The site on this HxlR family transcriptional regulator from Mucilaginibacter poses a problem of mixed chemistry. Leucine, isoleucine and proline offer nonpolar surface, but among them lie amides and charges of both signs. A binder must cover the greasy parts without stranding polar groups away from both water and a partner.

Target sequence: MGMINVNGKVQEATCLQERAAMLDTFEALAGKWKLPILRYLSNRPDEQNTFKKIQRELGAISAKVLTQELKDLETNKLITRTVLPTKPVMVAYRVTQHGLTVIPLTDQIVQWGLNHRTELR

Starting design, an 89-residue minibinder: GKEEVARILQKGIAQQAEFQPEFNVIANKHKETGENMDAEFDALMEKQKVVADQALKDAKKNPELEDKAKSMGNRPKAMKIVMAEAKAQ

In silico complex, binder last:
Amino acid sequence: MGMINVNGKVQEATCLQERAAMLDTFEALAGKWKLPILRYLSNRPDEQNTFKKIQRELGAISAKVLTQELKDLETNKLITRTVLPTKPVMVAYRVTQHGLTVIPLTDQIVQWGLNHRTELR
Amino acid sequence: GKEEVARILQKGIAQQAEFQPEFNVIANKHKETGENMDAEFDALMEKQKVVADQALKDAKKNPELEDKAKSMGNRPKAMKIVMAEAKAQ
């Protein structure tokens, strides 16, 4: 049984609770693009991050995949979607308070991925 | 060197991992109680500014750190926007 930190509170967790928490994380964050999208938005907090801008800047993501990833992120309260008063109507996306809590995790994932790339040759 | 860059990156990751829970506590307390948390939030922003300023200095010596330094400056901006919206409600 180990000690874990949940939103600043240290508490004990069983192995089953740890596994369940990891599965909850994957339910919210799994997939190739959810974490890159969150990092993209968090690094551009004062920009108007429209669907086309996000798609162009991420590069290889299709519109169909981006649509679904953004819906999932919104459903899990990690981003918000705002309809802009433009003609034609445009939608912008921004990271929520809850979405910001993911960003330090992404720092560790990036570091691990870079090290992993080196190991694979 | 390469080892110094890795040390700086790890230190920055650890610092950011401490700032995020502190922000969550501040934002949640305001949301839950309506309490004015300006002093606590300003103190957190000042801590982040010190770290972000050092990250910019490090990036001048090690250009490989430039993207990280920009990211460290943008995270407190994101927190400011989130906090401002919470206070407007």

Every structure and binding effect here is a prediction, obtained by scoring modelled interfaces, and nothing is measured.

The binder presents helices 1 and 3 to the target. Each variant makes replacements in the parent, meaning the best binder so far, initially the starting design.

## Variant 1

Q: What do L9→I + F23→V + N24→Q do to helix 1?

A: The variant scores far below the parent. In the parent, binder N24 hydrogen-bonds to target Q97, while L9 and F23 only graze the target. A longer amide might overshoot its partner, and valine removes aromatic bulk, but the modelled complex is too uncertain to test either idea.

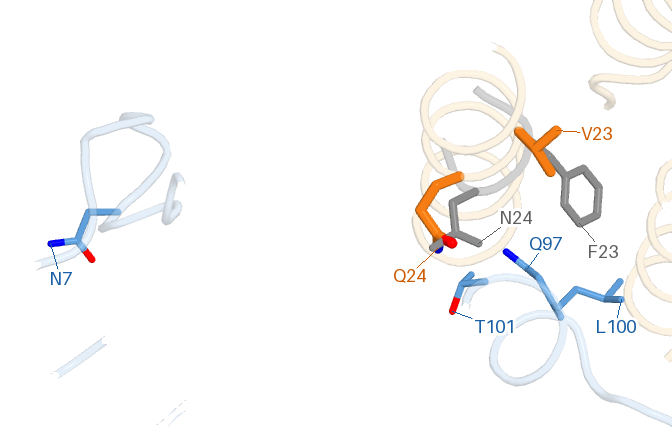
N24→Q and F23→V near target Q97, L100 and T101, with old side chains gray, new ones orange and target residues blue. In every panel, a dashed line is a polar contact in that particular model; the discussion ignores those that don't recur across predictions.

## Variant 2

Q: How does A27→K + N74→P + A78→V fare?

A: Computed binding goes down sharply, and no reliable placement emerges. Binder N74 normally hydrogen-bonds to the backbone of target N43. Proline cannot donate that bond and may bend helix 3, although crowding at the two former alanines could also contribute.

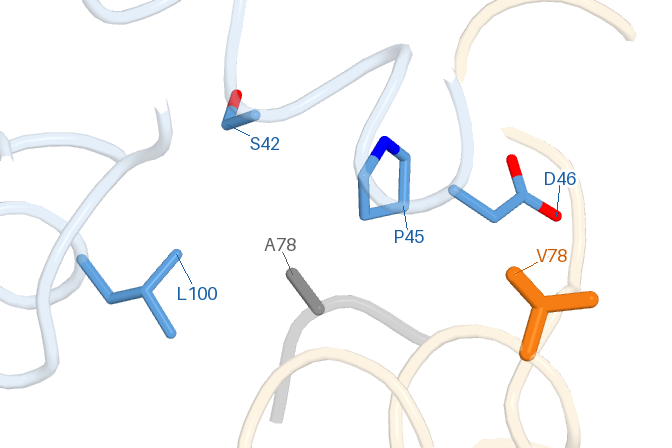
A78→V overlaid on the parent's pose, near target S42, P45 and L100.

## Variant 3

Q: What follows from I13→Q + R75→Q + K77→R?

A: It ranks far lower, with its docking unresolved. The parent's I13 rests against target D107 and Q108, and its R75 forms a salt bridge with D107. The glutamines remove a hydrophobic group and a charge from this one region, which may matter more than the conservative change at binder 77.

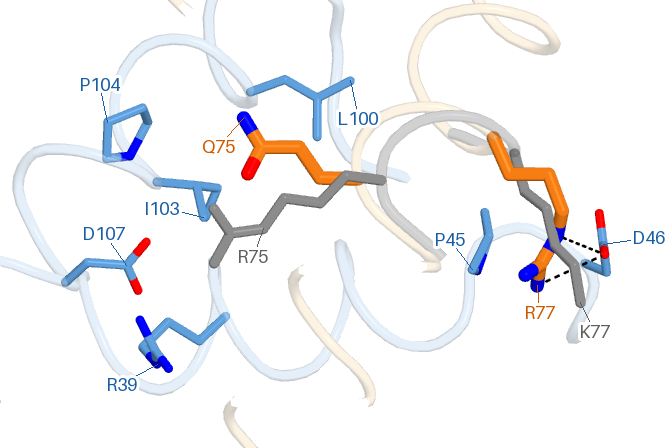
R75→Q and K77→R near target R39, P45, D46 and D107.

## Variant 4

Q: Where does Q20→L + K68→T + A78→L leave the design?

A: It scores below the parent. Binder L78 reaches target S42 and V95 as well as P45 and L100, which alanine already touched. However, binder L20 loses glutamine's contact with target T101, T68 gives up the salt bridge to target D107, and binder I81 leaves target D46. Extra nonpolar contact apparently fails to repay these losses.

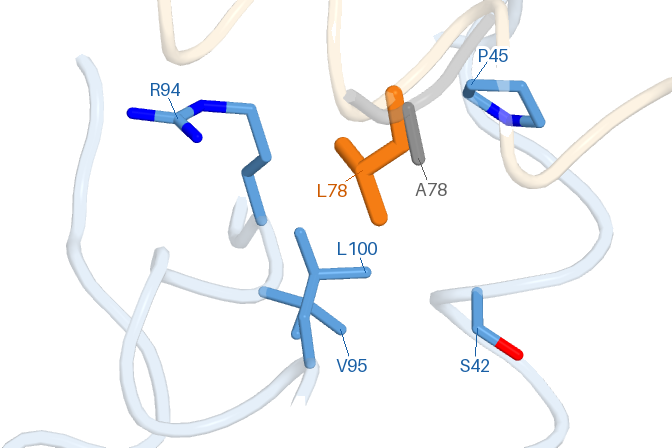
A78→L among target S42, P45, V95 and L100.

## Variant 5

Q: What happens with A27→E + S71→P + A78→L?

A: Computed binding falls steeply, leaving no dependable pose. Leucine at 78 was accommodated in variant 4, so suspicion falls on its companions. Proline removes binder S71's hydrogen bond to target N43 and may distort helix 3, while glutamate brings a charge beside target Q97.

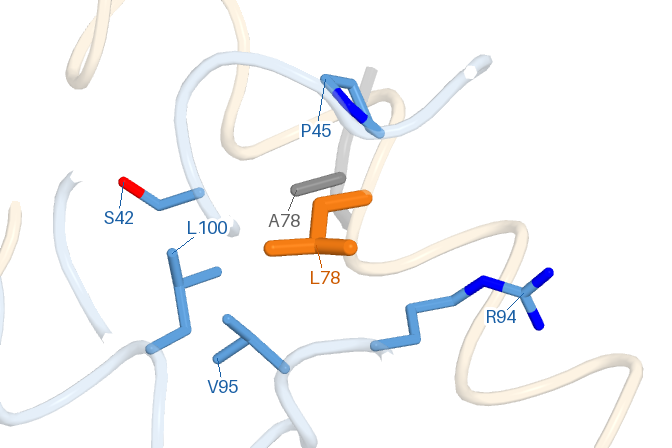
A78→L with target S42, P45, R94, V95 and L100.

## Variant 6

Q: How does helix 3 respond to N74→H + R75→M + V82→E?

A: The variant ranks much lower, and its position is uncertain. The replacements alter the amide bonded to target N43, the charge paired with target D107 and the valine against target Q97. Burying glutamate in a valine's place could be costly, but the effects cannot be separated.

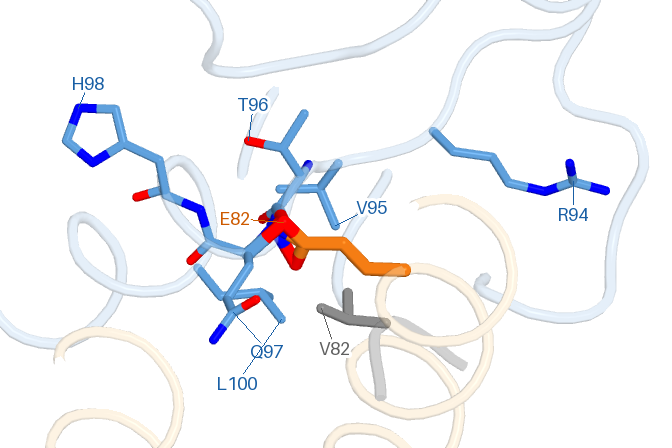
V82→E near target R94, Q97 and L100.

## Variant 7

Q: What comes of N24→Q + N74→L + K77→D?

A: This scores far below the parent, without a trustworthy complex. Leucine has no side-chain donor for the backbone of target N43. Aspartate replaces a lysine lying against target P45, and might be repelled by the neighbouring D46.

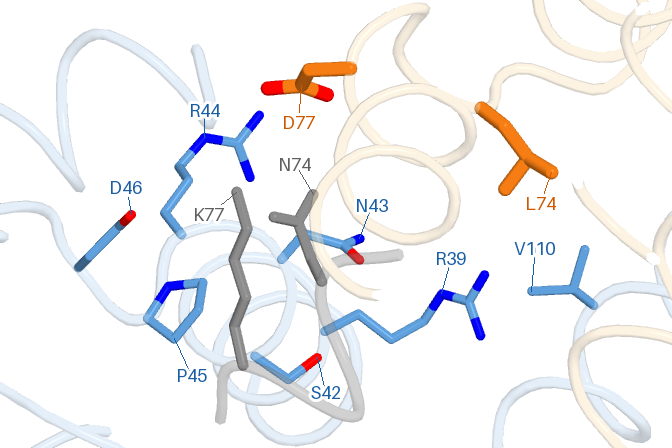
N74→L and K77→D overlaid on the parent's pose, near target N43, P45 and D46.

## Variant 8

Q: What is the effect of N24→G + K68→E + R75→K?

A: Computed binding drops heavily, and the binder finds no definite position. In the parent, K68 and R75 both pair with target D107. Glutamate reverses one charge, and lysine changes the other's reach. Glycine also removes the amide bonded to target Q97 and may loosen helix 1.

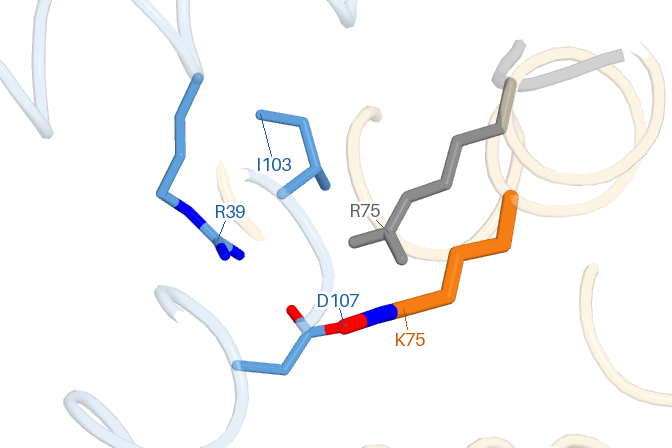
R75→K near target R39, I103 and D107.

## Variant 9

Q: How does Q20→V + K77→V + A78→W compare?

A: It ranks far lower, with no settled pose. The parent's Q20 lies across target L100, T101 and P104, a span valine may be too short to cover. Tryptophan may also overfill the space by target P45 and L100.

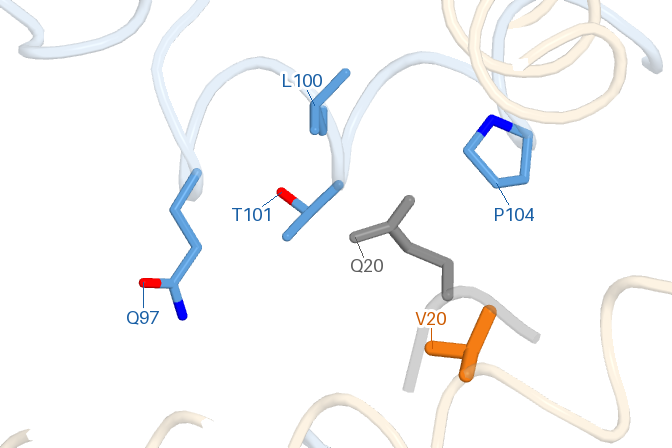
Q20→V overlaid on the parent's pose, near target L100, T101 and P104.

## Variant 10

Q: What does K68→A + S71→D + K77→F bring?

A: The result scores well below the parent, and its geometry is doubtful. Alanine cannot keep the salt bridge to target D107, and aspartate changes the hydrogen-bond partner of target N43. Phenylalanine could in principle stack against target P45, but no benefit is apparent here.

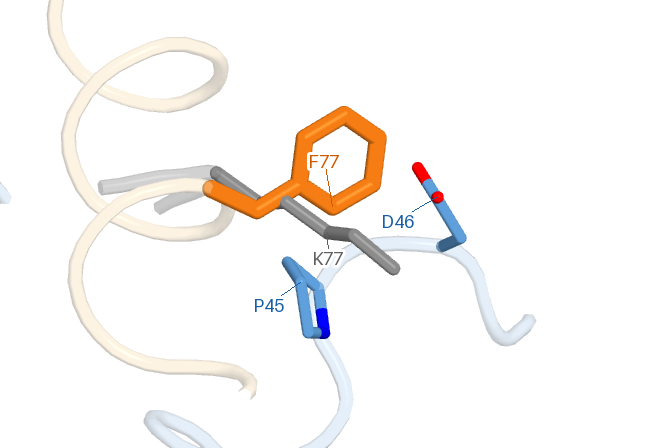
K77→F beside target P45 and D46.

## Variant 11

Q: Which way does I13→N + Q16→E + E85→L move the prediction?

A: Computed binding goes down a long way, with no credible docking. Asparagine shrinks the nonpolar surface against target D107 and Q108, and binder E16 puts an acid near that same aspartate. Leucine forfeits the salt bridge to target R94, so both ends of the interface may suffer.

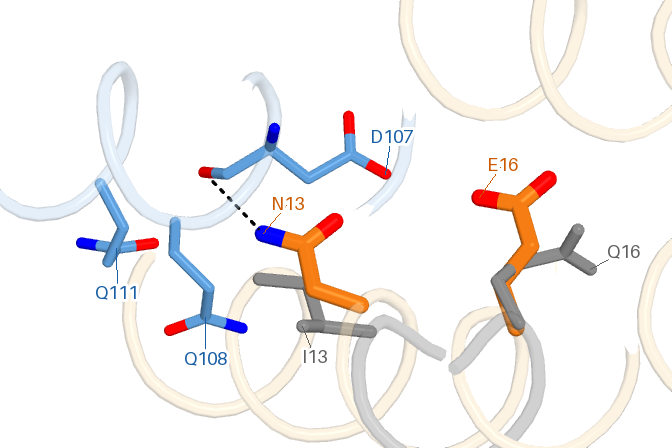
I13→N and Q16→E near target D107, Q108 and Q111.

## Variant 12

Q: What about N28→Y + N74→T + R75→L?

A: The variant ranks much lower and cannot be placed reliably. In the parent, these residues make polar links to target Q97, N43 and D107, respectively. Disturbing them together plausibly removes the directional interactions that orient the helices.

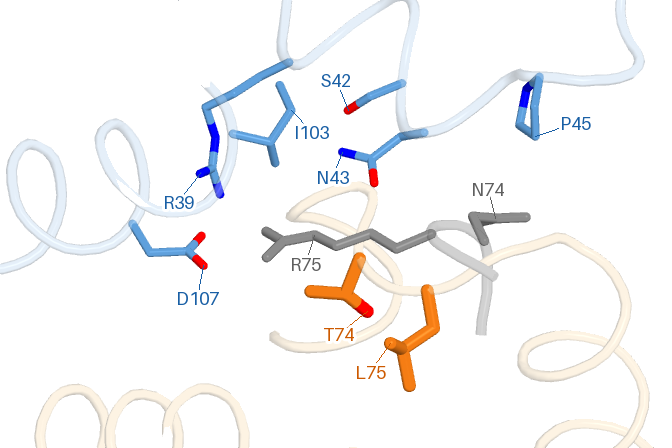
N74→T and R75→L overlaid on the parent's pose, near target N43, I103 and D107.

## Variant 13

Q: What results from L9→I + P21→Y + R75→M?

A: It scores above the parent and becomes the new parent. Binder I9 settles against target Q111, which leucine only brushed. Binder M75 gives up the salt bridge to target D107, but avoids the like charge of target R39 and covers L100 as well as I103. Binder Y21 hardly meets the target, though replacing proline may steady helix 1.

Elsewhere, binder Q10 gains a hydrogen bond to target Q108 and binder A17 meets target P104, while binder S71 loses its bond to target N43. L9→I and R75→M each appeared in a lower-ranking variant, so their companions evidently matter.

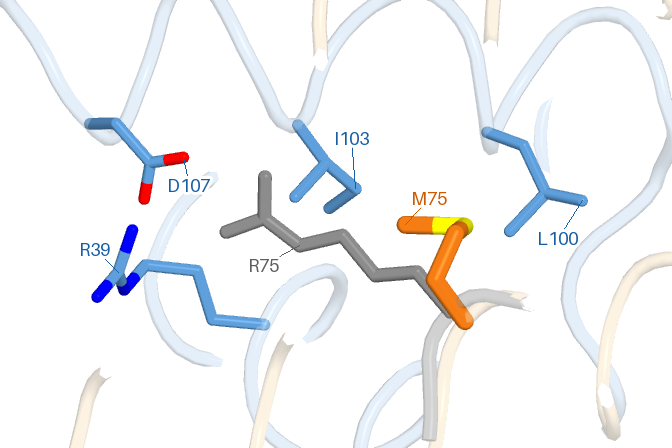
R75→M among target R39, L100, I103 and D107.

## Variant 14

Q: How does this parent take K68→E + M75→R + A78→G?

A: Computed binding goes down sharply, and the pose shifts. Binder R75 recovers its salt bridge to target D107, but E68 loses the one lysine made. Glycine, a poor helix former, keeps only faint contact with target P45 and L100. Despite new contacts elsewhere, binder I9 leaves target Q111, and Q10 and I13 leave target Q108.

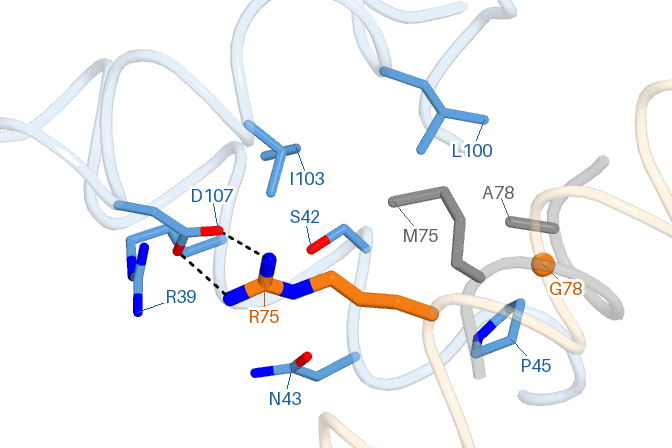
M75→R and A78→G near target R39, P45, L100 and D107.

## Variant 15

Q: What do A27→M + G73→I + M75→R produce?

A: This variant ranks higher and is carried forward as the parent. Binder M27 offers target Q97 a longer side chain than alanine did. Binder R75 again pairs with target D107, despite nearby R39, and binder K77 gains a salt bridge to target D46. Binder I73 makes no lasting contact, so any benefit may come from replacing a flexible glycine within helix 3.

Binder Q10, A17 and N24 lose their links to target Q108, P104 and Q97, respectively. Since both directions of the swap at 75 accompany a gain, neither residue is established as better.

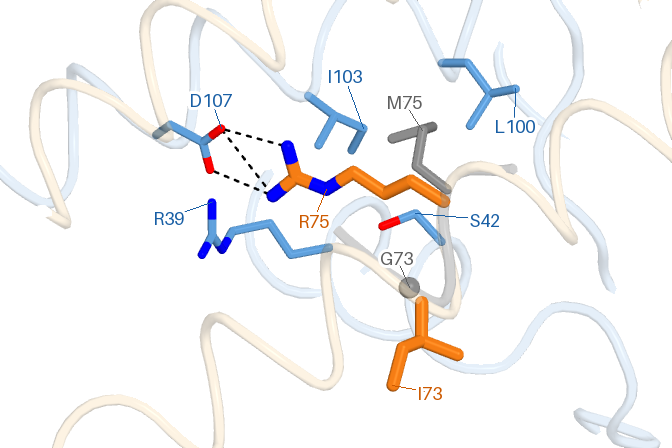
M75→R and G73→I, with target R39, L100, I103 and D107.

## Variant 16

Q: What happens under I9→L + Y21→P + M27→A?

A: It scores far below the parent. Binder L9 loses target Q111, A27 only skims target Q97, and binder I13 slips off target Q108. Neither residue at 21 holds the target, so proline would presumably act through the helix. This reversal supports the parent's helix 1 residues as a group, without singling one out.

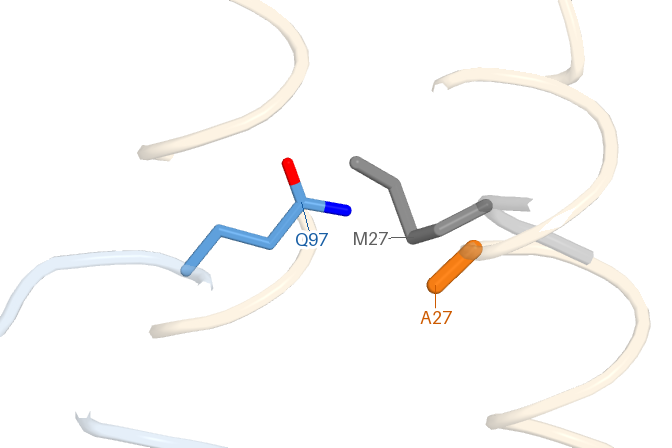
M27→A beside target Q97, with the old binder overlaid on the new pose.

## Variant 17

Q: How does I9→V + K77→P + V82→A perform?

A: Computed binding falls a long way, and the arrangement becomes uncertain. Valine and alanine trim side chains that touch target Q111 and Q97. Proline removes the salt bridge to target D46 and may kink helix 3.

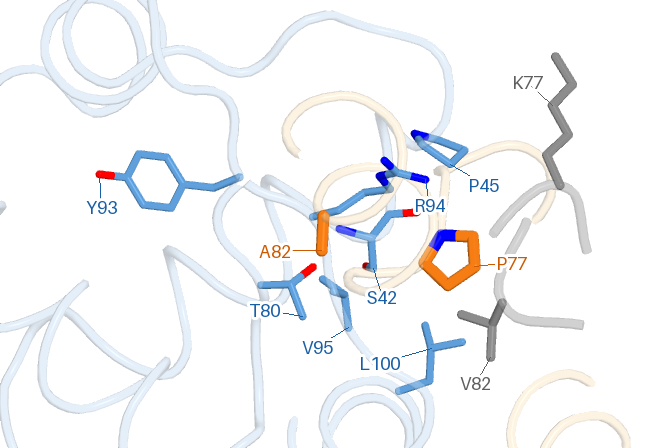
V82→A and K77→P overlaid on the parent's pose, near target P45, V95 and L100.

## Variant 18

Q: Where does I13→V + A17→D + E85→Y rank?

A: Far lower, and with a displaced pose. Binder V13 loses isoleucine's contacts with target D107, Q108 and Q111, and D17 no longer grazes target P104. Binder Y85 trades the salt bridge to target R94 for contact with Q97, H98 and T101. New salt bridges form to target R44 and E47, but apparently cannot offset helix 1's loosened hold.

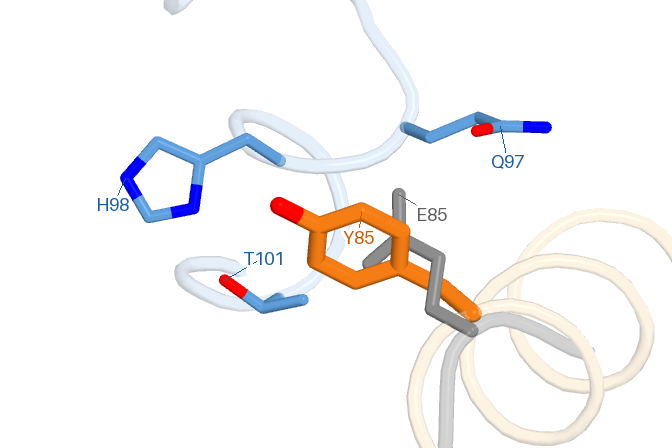
E85→Y near target Q97, H98 and T101, with the old binder overlaid on the new pose.

## Variant 19

Q: What does F23→K + K77→A + V82→I change?

A: The variant scores far below the parent, with no dependable placement. Binder K23 introduces charge near target L100, alanine cannot bridge to target D46, and isoleucine might crowd target Q97. Which matters most remains unknown.

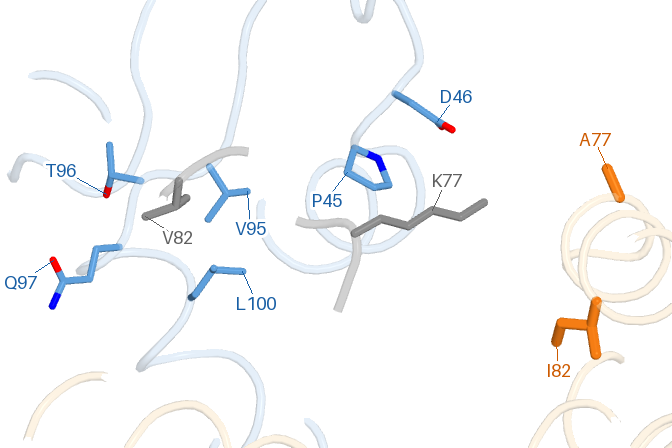
V82→I and K77→A overlaid on the parent's pose, near target P45, D46 and Q97.

## The resulting design

Variant 15 is the best overall, with a confidently modelled interface and computed binding far above the start. It carries L9→I + P21→Y + A27→M + G73→I.

Final sequence: GKEEVARIIQKGIAQQAEFQYEFNVIMNKHKETGENMDAEFDALMEKQKVVADQALKDAKKNPELEDKAKSMINRPKAMKIVMAEAKAQ

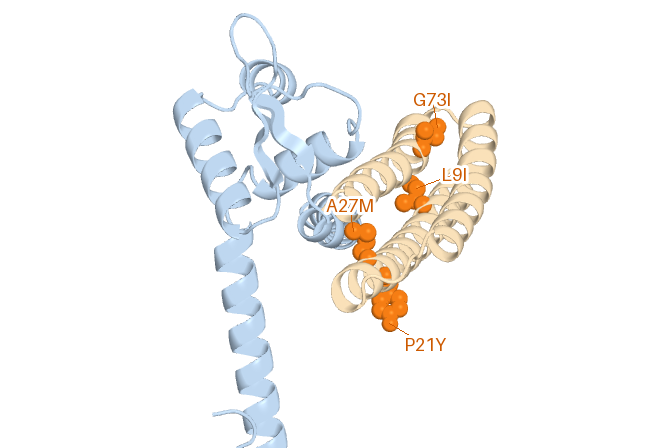
The final complex, with the target pale blue, the binder pale orange and side chains that differ from the start as orange spheres.

## What this target wants

Because replacements came in groups, the preferences at single positions are inferences. On binder helix 1, the predictions favor isoleucines at 9 and 13 against the target's D107, Q108 and Q111 patch, and glutamine at 20 across target L100, T101 and P104. Target Q97 is best served by nonpolar contact from binder M27 and V82, with hydrogen bonds from binder N28 and K31.

On helix 3, they favor asparagine at 74 for the backbone of target N43, alanine at 78 against target P45 and L100, and isoleucine at 81 against target P45 and R94. Binder K77 and E85 supply complementary charges for target D46 and R94. Position 75 accepts a long side chain over target I103, either arginine paired with D107 or methionine reaching L100.

The predictions disfavor proline or glycine within these helices, acids near target D46 or D107, and shortening the nonpolar side chains at the interface. Added bulk is no guarantee either, since new contacts can come at the cost of those that hold both helices in place.